# Meeting an Acidic Surface: An Antibody Fv on a TfoX N-terminal Domain

How does an antibody hold a surface that is rich in negative charge but also offers greasy patches and a lone positive side chain? That is the problem posed by this site on a TfoX N-terminal domain-containing protein from the Microgenomates group. Acidic residues there need partners, since a charge buried without one is costly, while the nonpolar patches call for side chains that cover them closely.

Every structure and every outcome below is computed: models generate the interfaces, and the effects on binding are predicted by scoring them. Nothing here is measured, and whether any of these antibodies really binds is unknown.

Target sequence: MAKDSGFHEYVMNEVLREIPGVTSRPMFGDWGIYQGGLFFALIADARLYFKVGETNKADYESAGSEPFVYKGRDGKAMTMAYWELPAEVIDNPTQVRSWVEKSVEVARKAKKR

Starting antibody, VH then VL: VH: EVQLQQSGAELVKPGASVKLSCTASGFTLRNGEFHWVKQRPEQGLEWIGRILPLVNYQKYDPKFQGKATITADTSSNTAYLQLSSLTSEDTAVYYCARGRRMKYWGQGTTLTVSS VL: DIVLTQSQKFMSTSVGDRVSVTCKASQNVLALLAWYQQKPGQSPKALIYSSSKRASGVPDRFTGSGSGTDFTLTISNVQSEDLAEYFCQQSLSKTLTFGGGTKLEIK

The two are predicted to dock like this:
């Protein structure tokens, strides 16, 4: 089955259109999304996930979001610290900007370690 | 107020096709995620699939591949479930639901397949 | 396929009681389990998501618990309007599956 790129185009061209320096790279059959080289978001199965850390996790929990799940090497279900962007946020450019900034900051701090 | 209004009951013959509808109000279909769920008394709830109308992306349970086709028309704010090659096993109530966690449900459409 | 088993098809209780509905997954689903309530003649209604988080408008007498393979919906201080069928549902897989349901009768 061919990879579906329509959601990727929607994310890059509509959702993140006002965010400067955003690029994407193919990642394991889907997409990783970067700002200034910092990996802050991913696309999997037509869903958009943002990087989550201590400073922004409560936002996602309050919105009822859930983490990205994948199968590890031993077939066990694993999560990454990337949570689905709430639908209410994806439709609001001001909120998208704010939530991107928080996720990029989480990514920046993680790289310094 | 968020509502999902489903089309009325259907009585159809085996071998036919049917197209059930689900019209959204109080939100736009464009940015939503919509699901179809089948319910039979002895079988409980069965997830058929979902659609993201904006990008026309569908995912189906393998059991419904070739049986079900999910589409949407964002201009009329309506999602559709088409069922083909109907048999008595397709007699059920069909629900549409909105959101990843299926927070909003339509009232259901009863489909009866009878010769 | 991830199979969800609700071993009790029927349960009977009384107003004011505490009752627990169980759901067992055929494999680890982390905390990605939801509970739905379906009253007679109605559509399903979301109660719990992410194992333990109440959906908006759900009374706090409904609580969810568990992770991995074993999950419980607990109804404290049961009310007559809690007469319904209760379904668990997993969202770990790209294809969602439901438990077989548990019908709760109120005497």
């Amino acid at each position: 089955m061919a990879k579906d790129s329509g959601f990727h185009e929607y994310v890059m061209n509509e959702v993140l259109r006002e965010i400067p320096g955003v690029t994407s790279r193919p990642m394991f059959g889907d997409w990783g999304i970067y700002q200034g080289g910092l990996f802050f978001a991913l696309i999997a199965d037509a869903r958009l996930y943002f990087k989550v850390g201590e400073t922004n996790k409560a936002d996602y929990e309050s919105a009822g979001s859930e983490p990205f799940v994948y199968k590890g090497r031993d077939g066990k279900a694993m999560t990454m610290a990337y949570w689905e962007l709430p639908a209410e946020v994806i439709d609001n450019p001001t909120q998208v900007r704010s939530w991107v900034e928080k996720s990029v900051e989480v990514a920046r701090k993680a790289k310094k370690r | 107020e968020v509502q999902l209004q489903q089309s009325g009951a259907e009585l159809v013959k085996p071998g036919a096709s049917v197209k059930l509808s689900c019209t959204a109000s109080g939100f736009t279909l464009r940015n939503g995620e919509f699901h179809w769920v089948k319910q039979r008394p002895e079988q409980g709830l069965e997830w058929i699939g979902r659609i993201l109308p904006l990008v026309n992306y569908q995912k189906y349970d393998p059991k419904f591949q070739g049986k079900a086709t999910i589409t949407a028309d964002t201009s009329s704010n309506t999602a559709y479930l088409q069922l083909s090659s109907l048999t008595s096993e397709d007699t059920a109530v069909y629900y549409c639901a909105r959101g990843r966690r299926m927070k909003y449900w339509g009232q259901g459409t009863t489909l009866t397949v009878s010769s | 396929d991830i199979v969800l088993t609700q071993s009790q098809k029927f349960m009977s209780t009384s107003v004011g009681d505490r009752v627990s509905v169980t759901c067992k997954a055929s494999q680890n689903v982390l905390a990605l389990l939801a509970w739905y309530q379906q009253k007679p003649g109605q559509s399903p209604k979301a109660l719990i998501y992410s194992s333990s988080k109440r959906a908006s408008g759900v009374p706090d007498r409904f609580t969810g618990s568990g992770s991995g393979t074993d999950f419980t919906l607990t109804i404290s201080n049961v009310q007559s309007e809690d007469l319904a069928e209760y379904f668990c549902q997993q969202s770990l897989s790209k294809t969602l599956t439901f438990g077989g349901g548990t019908k709760l009768e109120i005497k």

## The site and the starting antibody

Residues are numbered sequentially along each chain, so the numbers may differ from standard antibody schemes. The target presents acidic side chains at Glu14, Asp45, Glu61, Glu66, Glu84, Glu88 and Asp91, with Arg47 among them. Phe7, Tyr10, Val69 and Ala77 supply nonpolar surface.

In the starting model, VH brings Arg30 to Glu14, Arg50 to Asp45, and Arg100 to Glu66 and Glu84, while its Glu33 pairs with Arg47. VL lays Leu30, Leu32 and Leu92 over Val69. Each step below alters the working design, meaning the best antibody so far.

## The loops at Gly64 and Asp45

Introduce threonine in place of VL Tyr49 and valine in place of VL Ser91, and what you get is a large predicted decline in binding. The working design is unchanged. Tyr49, a framework residue, packs against target Gly64, whereas Ser91 in CDR-L3 only grazes Glu66. Neither replacement is placed reliably by the model. Threonine is smaller and lacks an aromatic ring, so it probably covers Gly64 less well, but the pair cannot be separated.

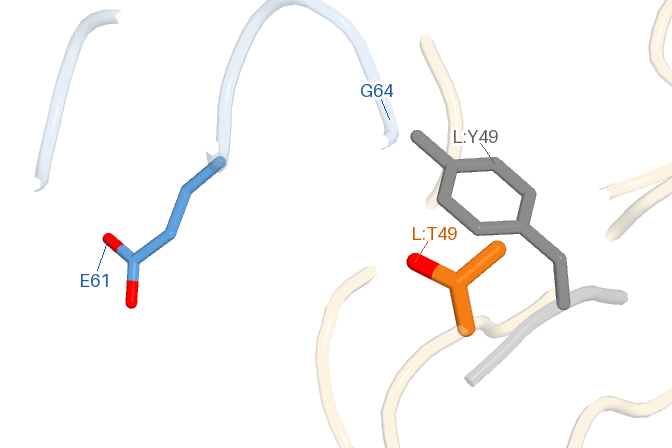
Threonine in place of VL Tyr49 near target Glu61 and Gly64, with the old side chain gray, the new one orange and the target's residues blue. Dashes in these pictures mark polar contacts in a single prediction; some don't hold up in repeat predictions, and the text doesn't count them.

The binder is next changed by glutamine in place of VH Glu33 and phenylalanine in place of VH Arg101. What is predicted to follow for binding is severe impairment, and neither substitution is kept. Glu33 in CDR-H1 forms a salt bridge with target Arg47, and Arg101 in CDR-H3 hydrogen-bonds to the backbone of Gly64 and packs there. The new side chains have no dependable position. Both substitutions remove a charge, which may be the shared fault.

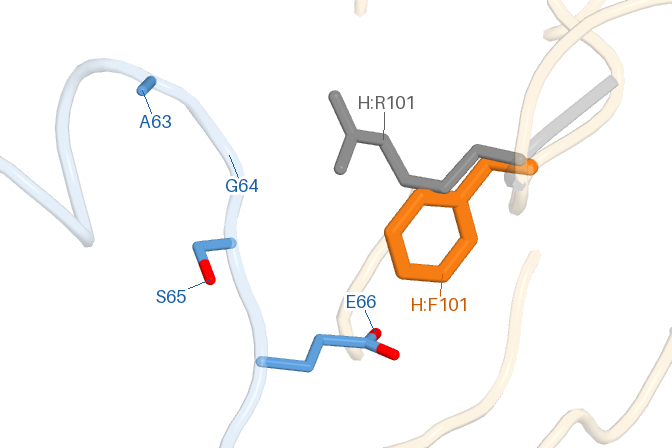
Phenylalanine in place of VH Arg101, laid onto the earlier design's pose, near target Ala63, Gly64, Ser65 and Glu66.

Phenylalanine in place of VH Tyr57, with glycine in place of VL Ser50, on the target: a probable impairment, clear but not among the largest. The working design stands. Tyr57 in CDR-H2 packs on Asp4, Asp45 and Ala46 and hydrogen-bonds to Asp45; Ser50 in CDR-L2 hydrogen-bonds to Glu66. The model cannot settle either new residue. Both substitutions delete a hydroxyl group, so lost hydrogen bonding is a reasonable suspect.

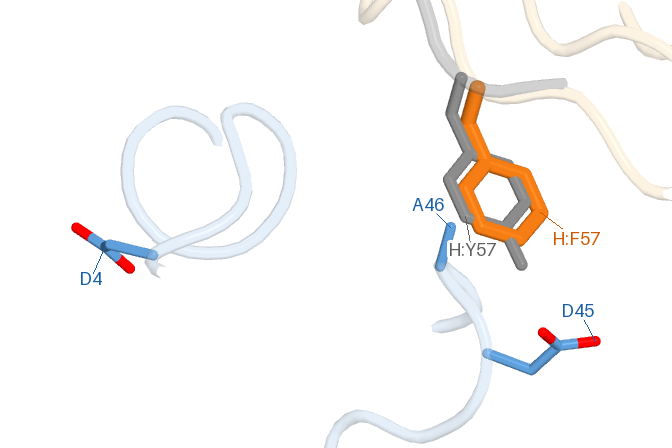
Phenylalanine in place of VH Tyr57, beside target Asp4, Asp45 and Ala46.

Introduce leucine in place of VH Arg101 and valine in place of VL Ser91, and what you get is a large predicted decline in binding, so the working design carries on as before. Arg101 again gives up its hydrogen bond to the Gly64 backbone, and Ser91 its slight touch on Glu66. The new contacts cannot be read with confidence. Leucine is nonpolar and cannot replace arginine's hydrogen bond, which probably matters here.

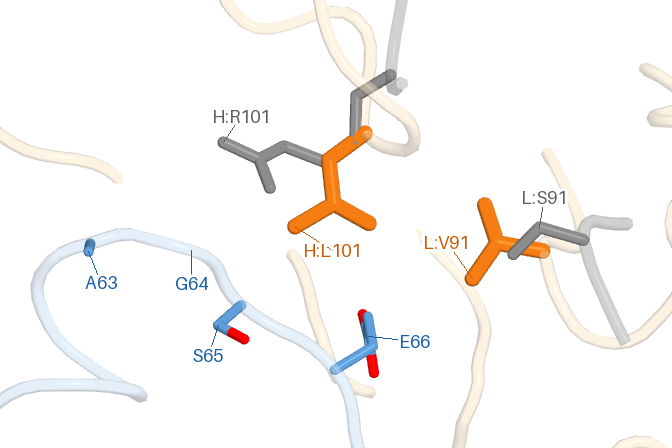
Leucine in place of VH Arg101 and valine in place of VL Ser91, near target Ala63, Gly64, Ser65 and Glu66.

The binder is changed by serine in place of VH Arg101 and valine in place of VL Tyr49. What the scoring expects for binding is severe impairment; both substitutions are dropped. The two original residues meet at Gly64, one by hydrogen bonding and packing, the other by packing. Their replacements are not positioned reliably. Serine is polar but short and uncharged, so polarity alone may not be enough at position 101, though the paired change at Tyr49 clouds the point.

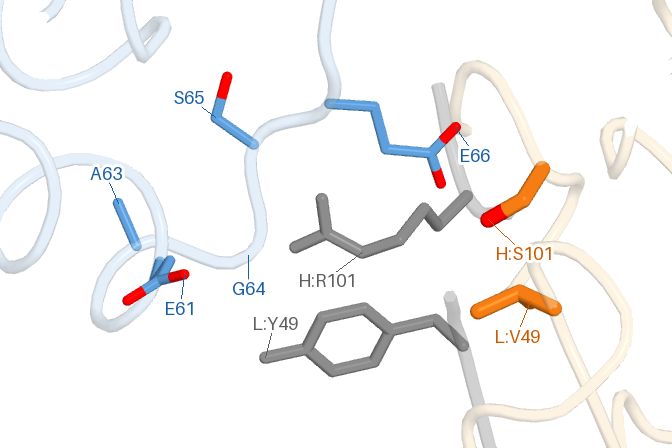
Serine in place of VH Arg101 and valine in place of VL Tyr49, around target Glu61, Gly64 and Glu66.

Leucine in place of VH Arg50, with valine in place of VH Tyr57, on the target: a probable impairment of moderate size, and no change to the working design. Arg50 holds Asp45 through a salt bridge and a hydrogen bond to its backbone, despite lying near the like charge of Arg47. Leu50 merely brushes Arg47, and Val57 merely brushes Asp4. VL Lys94 gains a salt bridge with Asp45, which apparently does not compensate for two nonpolar side chains beside an acid.

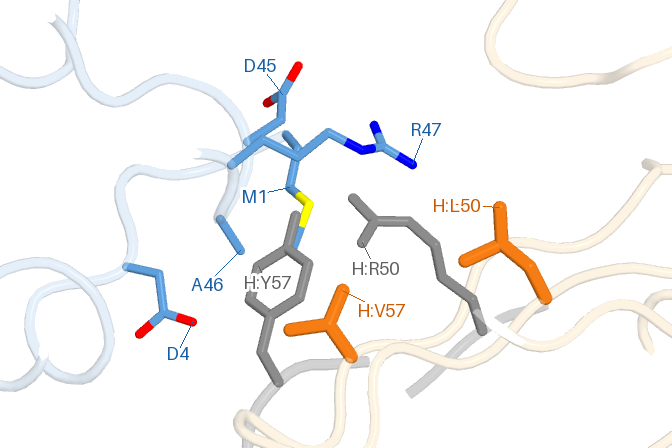
Leucine in place of VH Arg50 and valine in place of VH Tyr57, near target Asp4, Asp45 and Arg47.

## CDR-H1 and the Asp91 helix

Introduce tryptophan in place of VH Asn31 and lysine in place of VL Ser50, and what you get is a large predicted decline in binding. Neither is carried forward. Asn31 packs on Asp91 and hydrogen-bonds to it, while Ser50 hydrogen-bonds to Glu66. The model offers no trustworthy view of the replacements. Tryptophan is bulky and carries no charge to answer Asp91, a possible cause; lysine should suit Glu66 by charge, so its part remains unexplained.

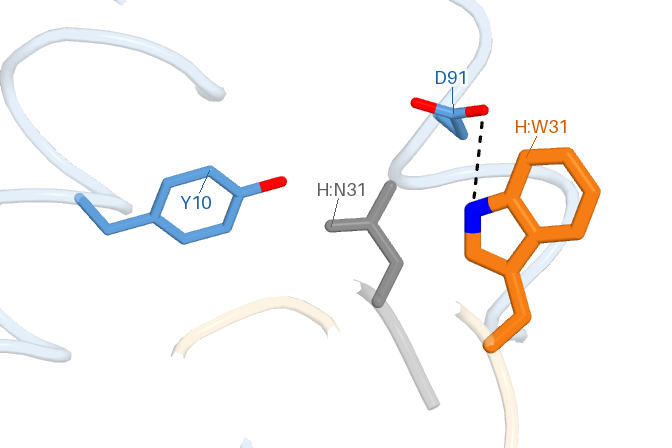
Tryptophan in place of VH Asn31, near target Tyr10 and Asp91.

The binder is changed by arginine in place of VH Asn31 and tyrosine in place of VH Gly32. What is predicted to follow for binding is a clear enhancement, and both substitutions enter the working design. Arg31 still packs on Asp91 and now forms a salt bridge with it. Tyr32 packs on Ala87, where glycine had no steady contact. VL Lys94 gains a salt bridge with Asp45 as VH Arg50 loses its own. Added charge pairing and aromatic surface probably both help, but the step does not divide the credit.

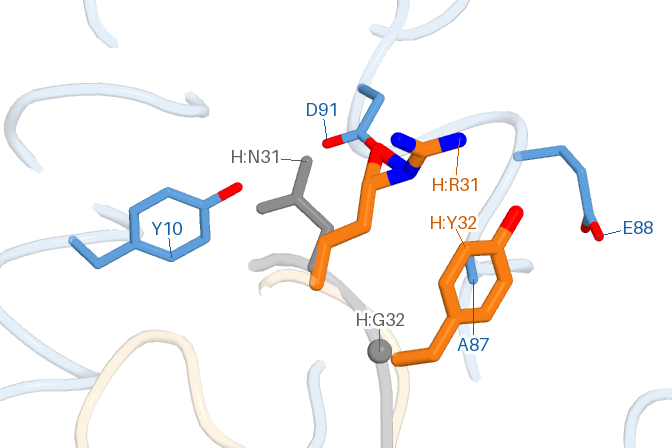
Arginine in place of VH Asn31 and tyrosine in place of VH Gly32, near target Tyr10, Ala87, Glu88 and Asp91.

Phenylalanine in place of VH Tyr32, with histidine in place of VL Tyr49, on the target: a probable impairment, clear though not large. VH Tyr32 and VL Tyr49 therefore stay. Phe32 still packs on Ala87 and His49 still packs on Gly64. Arg31 even gains a hydrogen bond to Tyr10, and VH Arg100 packs on Glu84. These contacts do not explain the result.

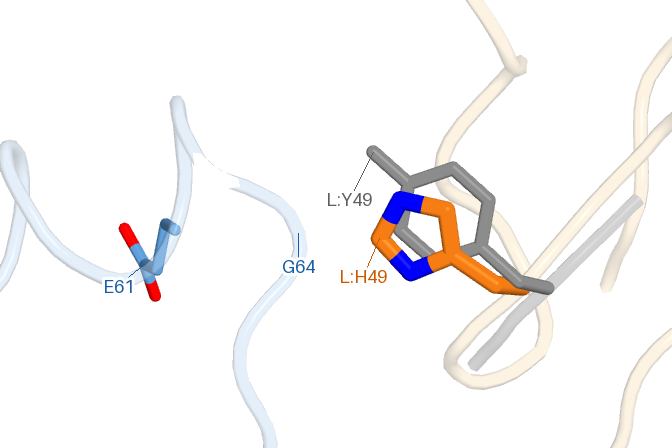
Histidine in place of VL Tyr49, near target Glu61 and Gly64.

## The charged center and its borders

Introduce lysine in place of VH Arg50 and asparagine in place of VL Lys53, and what you get is a large predicted decline in binding, leaving the working design as it was. Arg50 is hydrogen-bonded to the backbone of Asp45, and Lys53 in CDR-L2 just touches Glu61. Neither new residue has a dependable placement. Lysine keeps the positive charge but has fewer hydrogen-bonding groups than arginine, which may matter at Asp45; asparagine gives up a charge near Glu61.

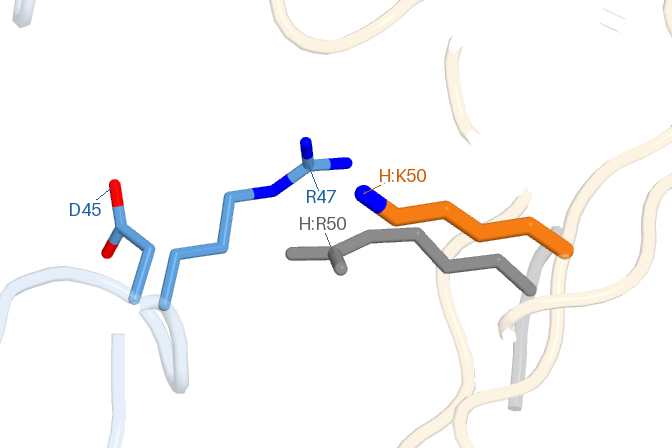
Lysine in place of VH Arg50, near target Asp45 and Arg47.

The binder is changed by phenylalanine in place of VH Arg31 and leucine in place of VH Tyr57. What the scoring expects for binding is severe impairment, and both original residues are retained. Arg31 has its salt bridge with Asp91; Tyr57 packs on Asp45 and Ala46 and hydrogen-bonds to Asp45. The new contacts are too uncertain to describe. Each substitution puts a nonpolar side chain where an acid had a polar partner, a likely reason for the fall.

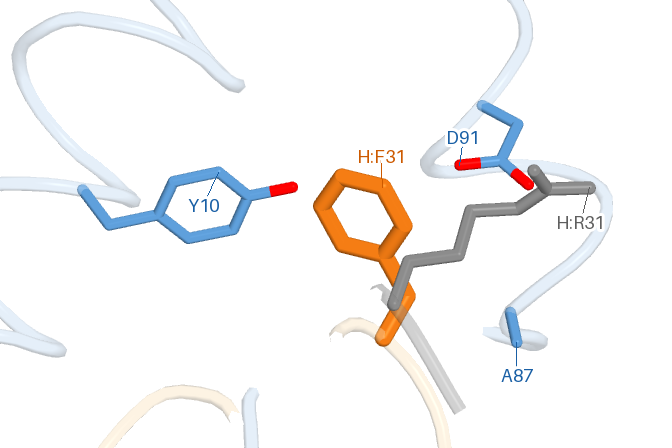
Phenylalanine in place of VH Arg31, near target Tyr10, Ala87 and Asp91.

Tryptophan in place of VH Arg100, with glutamine in place of VL Leu30, on the target: a probable impairment, and a large one. The working design does not change. Arg100 packs on Arg47 and forms a salt bridge with Glu84. Trp100 instead packs on Glu84 and Pro86 and hydrogen-bonds to the backbone of Gly64, while Gln30 hydrogen-bonds to Thr79. VH Arg50 regains its salt bridge with Asp45, but VL Lys94 loses its own. The new contacts evidently do not make up for the loss, perhaps because Glu84 is left without its positive partner.

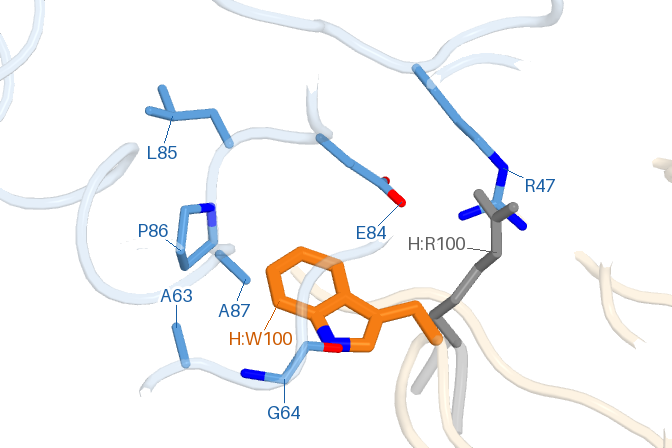
Tryptophan in place of VH Arg100, near target Arg47, Gly64, Glu84 and Pro86.

Introduce asparagine in place of VH Arg31 and lysine in place of VH Gln58, and what you get is a large predicted decline in binding; Arg31 and Gln58 remain. Asn31 still packs on Asp91 but has no salt bridge. Position 58 has no steady target contact before or after. Arg50 pairs with Asp45 again, Lys94 no longer does, and Arg101 packs on Ser65. The lost charge at position 31 is the likeliest cause, though Lys58 cannot be excluded.

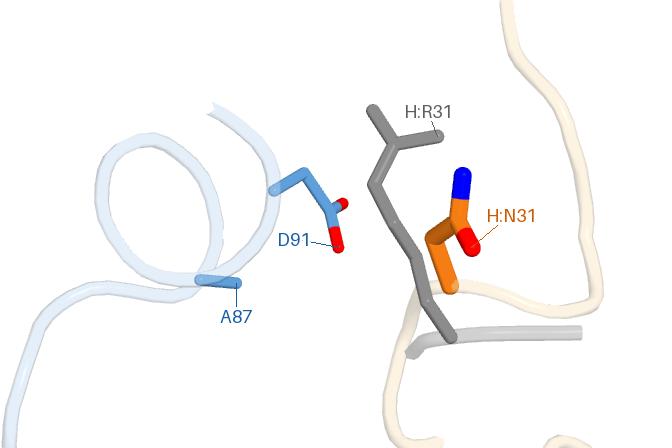
Asparagine in place of VH Arg31, near target Ala87 and Asp91.

## CDR-L1 and the Glu14 helix

The binder is changed by valine in place of VH Leu54 and phenylalanine in place of VL Leu32. What is predicted to follow for binding is a large enhancement, and both substitutions join the working design. Val54 packs on Tyr10 just as leucine did. Phe32 extends the packing from Glu66 to Pro67, Val69 and Thr79. VH Arg30 and Arg31 both gain salt bridges with Glu14, and Arg31 now packs on Tyr10 rather than Asp91. The larger aromatic side chain probably contributes, but the shares of the two substitutions remain unknown.

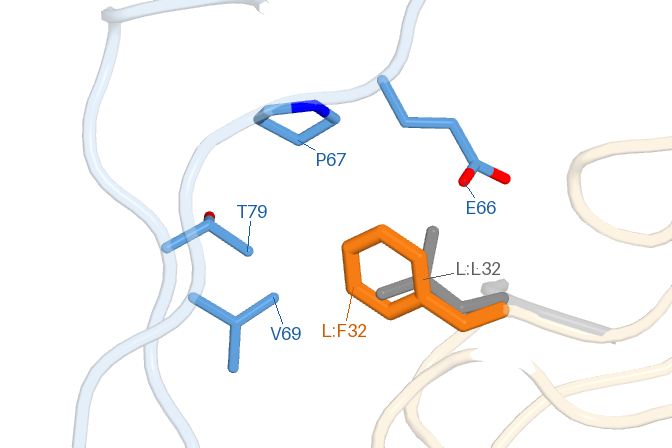
Phenylalanine in place of VL Leu32, near target Glu66, Pro67, Val69 and Thr79.

Phenylalanine in place of VH Arg30, with tyrosine in place of VL Phe32, on the target: a probable impairment, again large, so neither is adopted. Phe30 has no steady contact where Arg30 had a salt bridge with Glu14. VL Tyr32 packs on the same residues as Phe32. Nearby, VH Arg31 loses its hydrogen bond to the Ile90 backbone, and VH Tyr32 loses its packing on Glu88 and its hydrogen bond to Asp91. An uncharged side chain cannot pair with Glu14, which probably accounts for part of the fall.

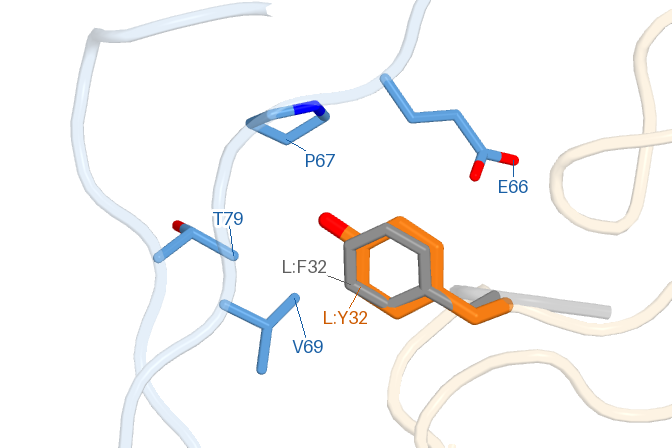
Tyrosine in place of VL Phe32, near target Glu66, Pro67, Val69 and Thr79.

The best design overall is therefore the one carrying VH Arg31, Tyr32 and Val54 with VL Phe32. It is predicted to bind far better than the starting antibody, through an interface modelled with confidence.

Final design, VH then VL: VH: EVQLQQSGAELVKPGASVKLSCTASGFTLRRYEFHWVKQRPEQGLEWIGRILPVVNYQKYDPKFQGKATITADTSSNTAYLQLSSLTSEDTAVYYCARGRRMKYWGQGTTLTVSS VL: DIVLTQSQKFMSTSVGDRVSVTCKASQNVLAFLAWYQQKPGQSPKALIYSSSKRASGVPDRFTGSGSGTDFTLTISNVQSEDLAEYFCQQSLSKTLTFGGGTKLEIK

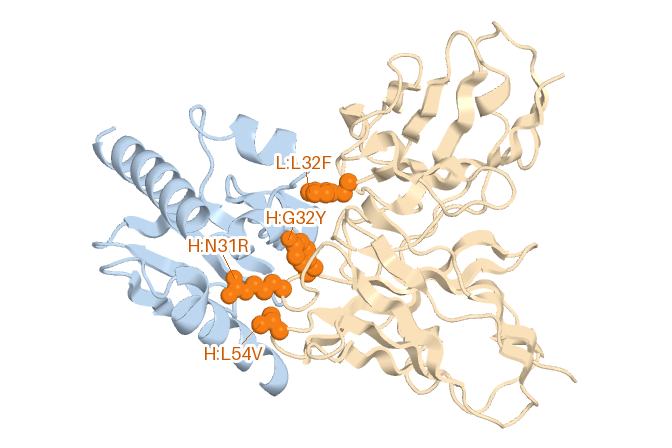
The whole final complex, with the target pale blue, the binder pale orange and the side chains that differ from the start shown as orange spheres.

## What this target wants from a binder

The predictions favor positive side chains facing the acids. On VH, Arg30 and Arg31 serve Glu14 and Asp91, Arg50 serves Asp45, Arg100 serves Glu84, and Arg101 serves Gly64 and Glu66. Every uncharged replacement tried at these positions accompanies a predicted decline, as does lysine at position 50. Glu33 is the useful exception, an acid opposite Arg47. Since these substitutions came in pairs, the pattern is stronger than any single case.

Polar and aromatic character matters too. VH Tyr57 is best left as tyrosine beside Asp45, and VL Tyr49 as tyrosine over Gly64. Tyrosine at VH 32 and phenylalanine at VL 32 both arrive with predicted gains, though never alone. VL Ser50 fares poorly as glycine or lysine, again only in pairs.

What the predictions advise against is trading a charged or hydrogen-bonding side chain for a nonpolar one beside an acid, or assuming that preserved packing preserves binding. Valine at VH 54 is acceptable in the best design, but its own effect, like that of valine at VL 91, remains unresolved.